Substitutions in a minibinder against a plasmid stabilization system protein

The target is a plasmid stabilization system protein from Methanomicrobiales, possibly a single domain of it.

Target sequence: MFNILIEKRAEKFLKKLPIKSRRIIVEKILELKNNPFPGENKEKIFCPKPPEVYRLHISRSYTVFYIINIDDHLVKIEKIITIEGAHKDYSRR

Starting binder sequence: QLLARLIFFPRPGGDNVEVVSVAPGPREEQEREAKRLARERFGDNPELYDRAIRAFRAFAREEEEEEEQ

All structures and outcomes here are computed predictions, not measurements, and real binding may differ.

Q: In the starting binder, our first parent sequence, Leu6 on the first strand contacts target Arg23 and Val26. Glu18 on the second strand grazes target Ile4 and Leu5, and Glu63 on the second helix contacts target Ile19 and forms a salt bridge with Arg23. Tell me whether Leu6Trp, Glu18Arg and Glu63Gln affect binding.

A: They seem to: predicted binding weakens greatly, so the parent stays. The variant has no reliable placement on the target. Added bulk or lost negative charge could be responsible, but the substitutions cannot be judged separately.

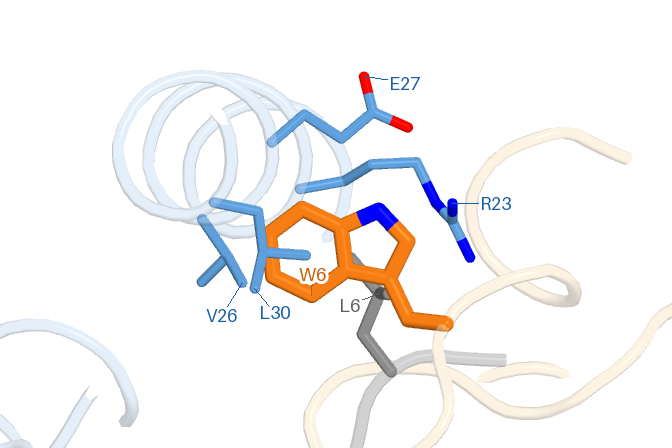
Leu6Trp, laid onto the parent's pose near target Arg23, Val26, Glu27 and Leu30, with the old side chain gray, the new one orange and target residues blue. These views use one predicted model apiece and draw its polar contacts as dashes; the text counts only contacts that most of the models share.

Q: On the binder's first strand, Arg5 brushes target Arg23, while Phe8 lies against target Ile6, Glu11, Leu14 and Val26. Glu66, on the second helix, touches target Ile19. What consequence do Arg5Leu, Phe8Tyr and Glu66Asn have?

A: Predicted binding becomes much weaker, and the parent is kept. The bound arrangement is uncertain. Tyrosine's hydroxyl may suit a largely hydrophobic patch poorly, though either other substitution could be the cause.

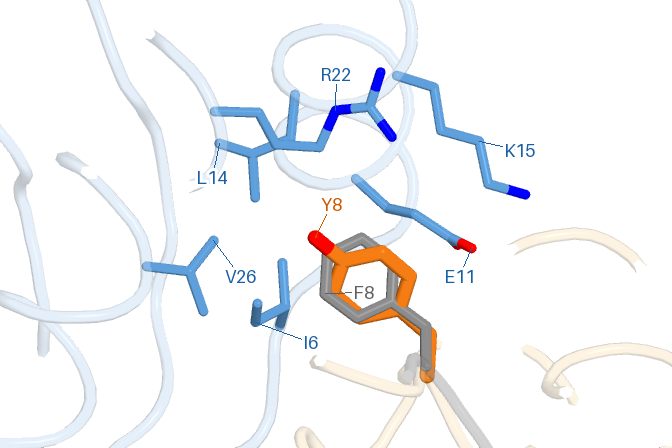
Phe8Tyr with target Ile6, Glu11, Leu14, Lys15, Arg22 and Val26.

Q: Binder Asn16, on the second strand, only skims target Leu5, Ile6, Glu7 and Lys76. Phe42, in the first helix, has no lasting target contact, and Phe59, in the second, meets target Arg22. Would ordering Asn16Thr, Phe42Leu and Phe59Leu give me a better binder?

A: Yes, a better binder is predicted, and this becomes the parent sequence. Thr16 rests against target Ile6 and Glu7, and Leu59 against target Ile19, although binder Leu6 and Phe8 lose some contacts. Threonine favors strands and may steady the pairing with the target, but the credit belongs to the set.

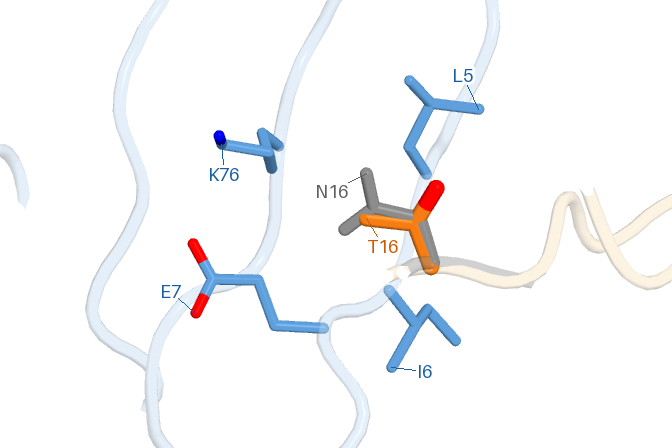
Asn16Thr with target Leu5, Ile6, Glu7 and Lys76.

Q: Binder Leu6 now touches target Val26, and Glu63 still meets target Ile19 and Arg23. Tell me whether Leu6Met and Glu63Gln affect binding.

A: They don't appear to: predicted binding is about the same, and the parent stays. Met6 reaches target Arg23, Val26, Glu27 and Leu30, while Gln63 keeps Ile19 but loses the salt bridge. A gain and a loss may cancel, or both may matter little.

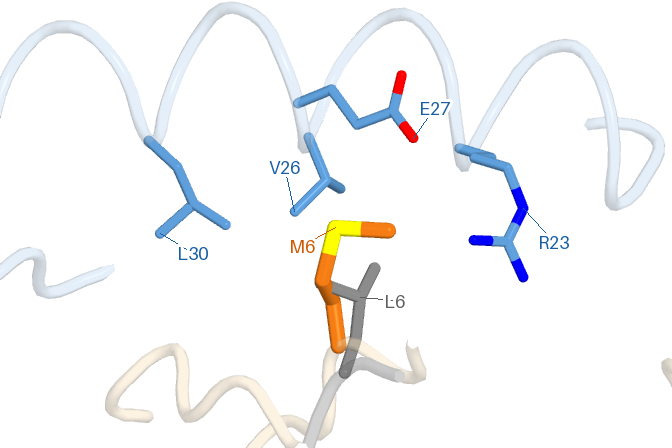
Leu6Met with target Arg23, Val26, Glu27 and Leu30.

Q: Ala4, in the binder's opening loop, hydrogen-bonds through its backbone to target Arg23. What consequence does Ala4Tyr have?

A: Predicted binding becomes weaker, so alanine stays. The hydrogen bond survives and the ring adds no contact. Binder Phe8 gains contacts while Leu59 leaves target Ile19, suggesting that the bulk shifts the fit.

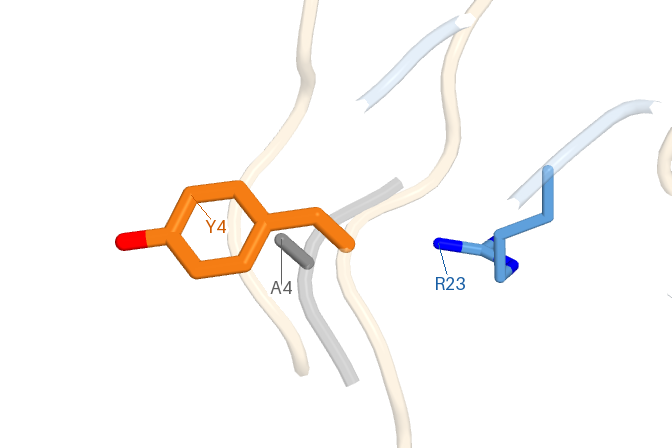
Ala4Tyr with target Arg23.

Q: Ser21, on the binder's second strand, is just within reach of target Leu30, and Glu63 contacts target Ile19 and Arg23. Would ordering Ser21Trp and Glu63Asp give me a better binder?

A: No, a much worse one is predicted, and neither is kept. The model cannot place this variant with confidence. Tryptophan may crowd the strand, or the shorter aspartate may fall short of target Arg23.

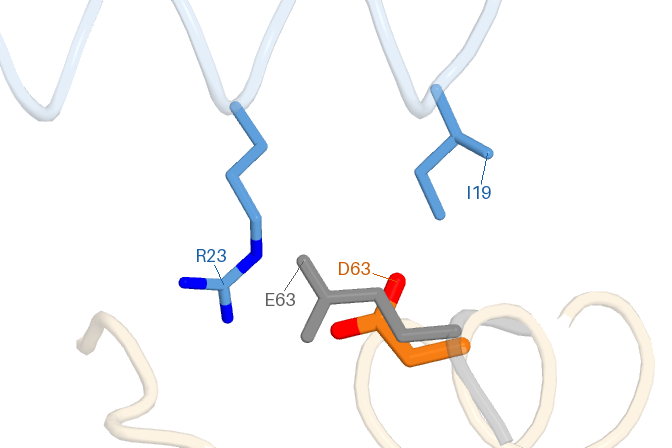
Glu63Asp, laid onto the parent's pose, with target Ile19 and Arg23.

Q: Gly14, in a binder loop, grazes target Lys8. Glu63 meets target Ile19 and Arg23, and Glu66 touches target Ile19 and Lys20. Tell me whether Gly14Trp, Glu63Asp and Glu66Tyr affect binding.

A: They seem to: predicted binding weakens sharply, and the parent stands. No dependable complex emerges. The loop may need glycine's flexibility, and the helix loses an acid beside a lysine. Glu63Asp is suspect again, but is not isolated.

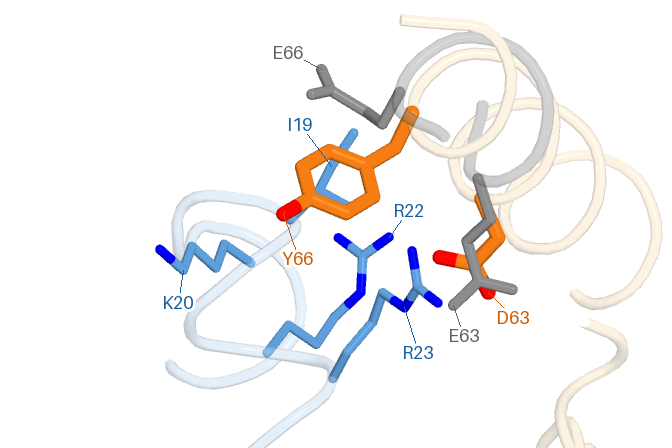
Glu66Tyr and Glu63Asp with target Ile19, Lys20, Arg22 and Arg23.

Q: Leu3, in the binder's opening loop, makes only slight contact with target Arg23. What consequence does Leu3Arg have?

A: Predicted binding becomes stronger, and Arg3 enters the parent sequence. It lies against target Arg23 despite their shared positive charge. Arginines can stack their flat guanidinium groups, so the added contact may outweigh the repulsion.

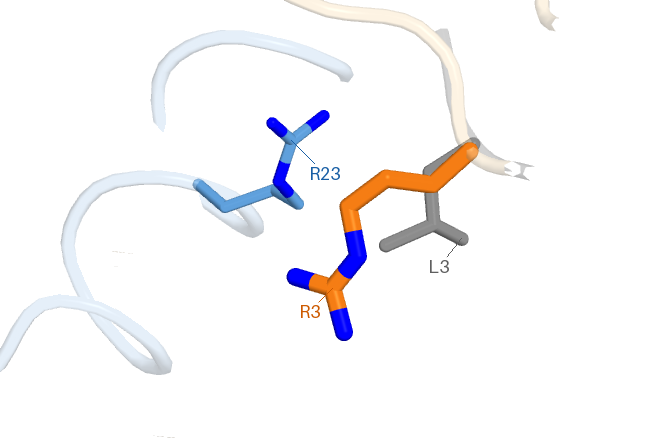
Leu3Arg with target Arg23.

Q: Binder Arg5 also sits near the positive charge of target Arg23. Would ordering Arg5Gln give me a better binder?

A: No, a far worse one is predicted, so Arg5 stays. Gln5 hardly reaches target Arg23. Binder Val19 loses side-chain contact with target Ile4, while Val17 gains target Lys8 and Glu62 forms a salt bridge with target Arg22. These shifts do not explain so large a drop.

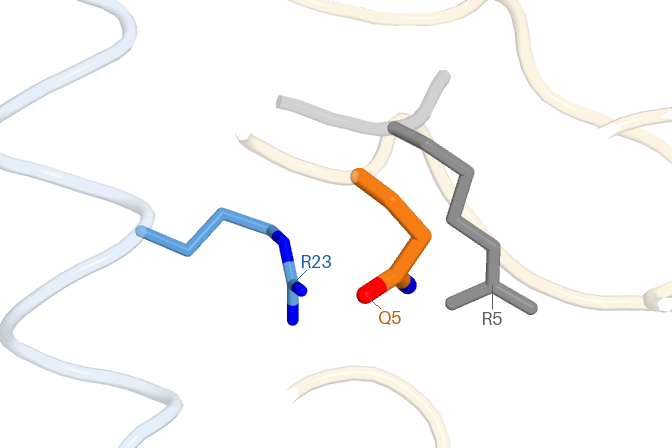
Arg5Gln with target Arg23.

Q: Val19, on the binder's second strand, pairs its backbone with target Ile4 and contacts Ile4 and Ile6. On the second helix, Leu59 brushes target Arg22 and Glu62 touches target Ile19. Tell me whether Val19Ala, Leu59Met and Glu62Arg affect binding.

A: They seem to: predicted binding weakens, and none is carried forward. Ala19 keeps the backbone bond but loses side-chain contact with target Ile4. Met59 meets target Lys15, and Arg62 hydrogen-bonds to the backbone of target Lys15 and Leu17, close to positive Arg22. Binder Ala4 and Glu63 lose their bonds to target Arg23. Thinner packing and a displaced helix may both contribute.

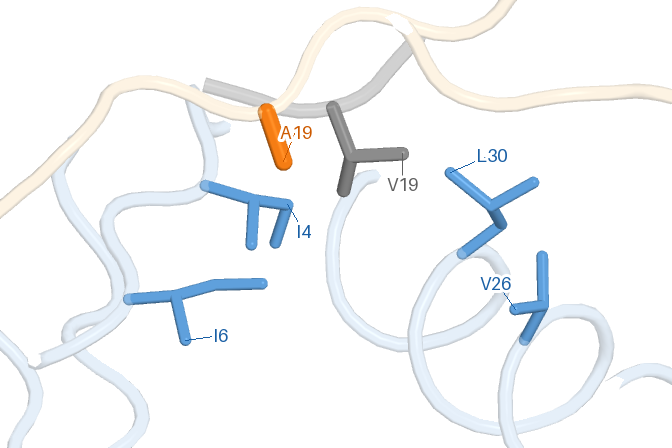
Val19Ala with target Ile4, Ile6, Val26 and Leu30.

Q: Binder Glu62 rests against target Ile19. What consequence does Glu62Val have?

A: Predicted binding becomes weaker, so glutamate stays. Val62 touches the same isoleucine, leaving the contacts uninformative. Valine is a poorer helix former, and it removes a negative charge near target Arg22; either could matter.

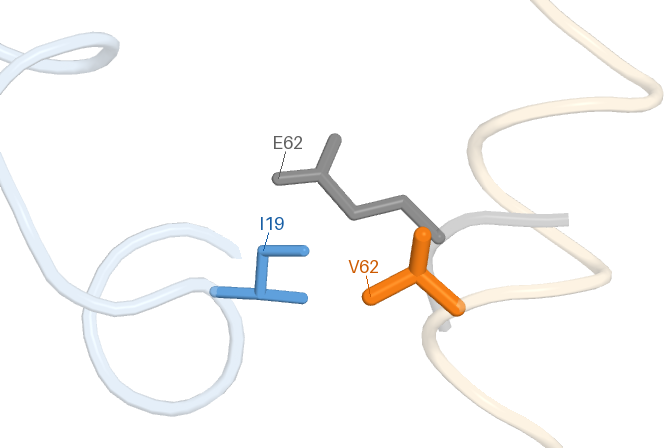
Glu62Val with target Ile19.

Q: The backbone of binder Ala4 bonds to target Arg23, loop residue Arg11 touches target Leu5, and Glu63 contacts target Ile19 and pairs with Arg23. Would ordering Ala4Ser, Arg11Tyr and Glu63Arg give me a better binder?

A: No, a much worse one is predicted, and the parent is unchanged. How this variant would sit is unclear. Turning a salt bridge into a meeting of like charges is a plausible cause, though the other substitutions may contribute.

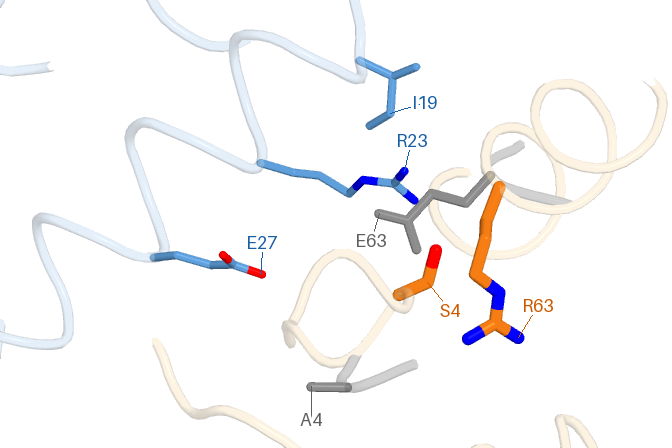
Glu63Arg and Ala4Ser with target Ile19, Arg23 and Glu27.

Q: Return to binder Glu62 and its contact with target Ile19. Tell me whether Glu62Trp affects binding.

A: It seems to: predicted binding weakens greatly, and Glu62 remains. The model finds no trustworthy docking. Arginine, valine and tryptophan all remove the acid, which suggests that charge matters here, and the large ring may add crowding.

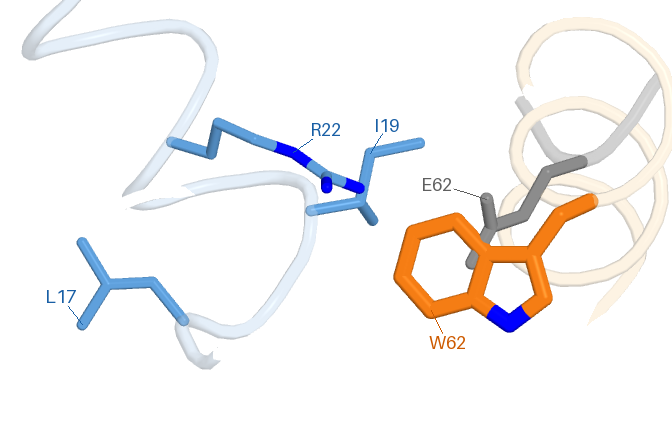
Glu62Trp with target Leu17, Ile19 and Arg22.

Q: Binder Leu6 contacts target Val26, while Pro26, in a binder loop, has no persistent target contact. What consequence do Leu6Asn and Pro26Ser have?

A: Predicted binding becomes stronger, and both join the parent sequence. Asn6 still touches target Val26, and Ser26 stays clear of the target. Backbone bonds from binder Ala4 to target Arg23 and binder Gly14 to target Lys8 disappear, and Arg5 is no longer close to target Arg23. The contacts offer no clear explanation, but position 6 evidently need not be hydrophobic.

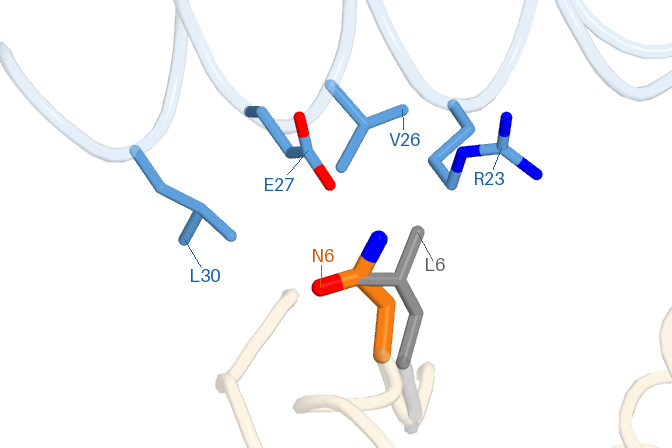
Leu6Asn with target Arg23, Val26, Glu27 and Leu30.

Q: Binder Arg11 touches target Leu5, and Leu59 touches target Ile19. Glu66 contacts target Ile19 and forms a salt bridge with Lys20. Would ordering Arg11Tyr, Leu59Trp and Glu66Tyr give me a better binder?

A: No, a far worse one is predicted, so the parent stays. Both tyrosines keep their neighbors, Trp59 spreads across target Ile19, Arg22 and Val26, and binder Glu63 regains its salt bridge with target Arg23. The bridge to target Lys20 is lost, however. That loss or the added bulk may outweigh the extra contact.

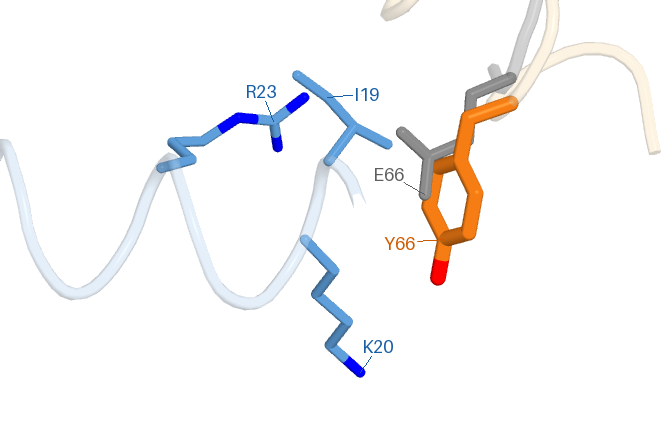
Glu66Tyr with target Ile19, Lys20 and Arg23.

Q: Phe9, on the binder's first strand, has no regular contact with the target. Tell me whether Phe9Ile affects binding.

A: It seems to: predicted binding improves, and Ile9 enters the parent sequence. It also stays off the target, but neighboring Phe8 regains target Ile6. Isoleucine favors strands, so it may help by positioning that ring.

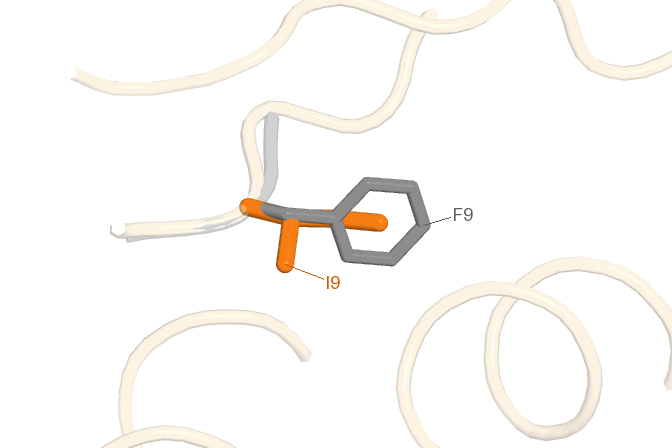
Phe9Ile, with no target residue close enough to draw.

Q: Binder loop residue Asp15 contacts target Lys8 and pairs with its backbone. Glu18 touches target Leu5, and Glu63 meets target Ile19 and Arg23. What consequence do Asp15Glu, Glu18Met and Glu63Gln have?

A: Predicted binding becomes much weaker, and none is kept. Glu15 retains only the backbone bond, Met18 adds target Asn3, and Gln63 touches target Arg23 without a salt bridge. Binder Arg3 and Leu59 lose their packing. Glu63Gln was tolerated alongside Leu6Met, so the other substitutions or the changed parent probably contribute.

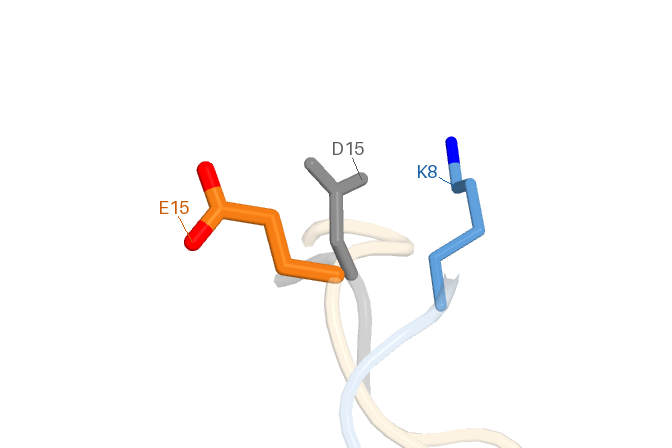
Asp15Glu with target Lys8.

The best design carries Leu3Arg, Leu6Asn, Phe9Ile, Asn16Thr, Pro26Ser, Phe42Leu and Phe59Leu. It is predicted to bind far better than the starting binder, with a confidently modelled interface.

Final binder sequence: QLRARNIFIPRPGGDTVEVVSVAPGSREEQEREAKRLARERLGDNPELYDRAIRAFRALAREEEEEEEQ

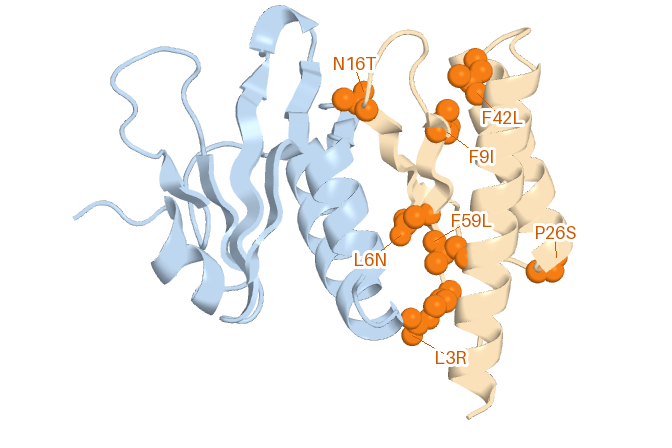
The whole final complex, with the target pale blue, the binder pale orange and the side chains that differ from the start as orange spheres.

The predictions favor a binder that pairs with the target's strand. The backbones of binder Asp15, Val17 and Val19 bond to target Lys8, Ile6 and Ile4, with β-branched side chains at binder positions 16, 17 and 19. Binder Phe8 and Val19 cover the hydrophobic patch of target Ile4, Ile6, Val26 and Leu30, while binder Arg11 and Glu18 flank target Leu5. Behind the interface, isoleucine is preferred to phenylalanine at binder position 9.

Around target Ile19, the predictions favor a helix carrying leucine at 59 and glutamates at 62, 63 and 66, facing the target's basic Lys20, Arg22 and Arg23. The evidence is firmest for Glu62, since the others change only in combinations. At the binder's other end, they favor arginine at 3 and 5 despite the nearby target Arg23, and small alanine at 4, while accepting polar asparagine at 6.

The main things to avoid are removing the helix's acids and adding large aromatics at the interface. Every variant that introduces tryptophan or tyrosine is predicted to bind worse, even when it makes more contacts.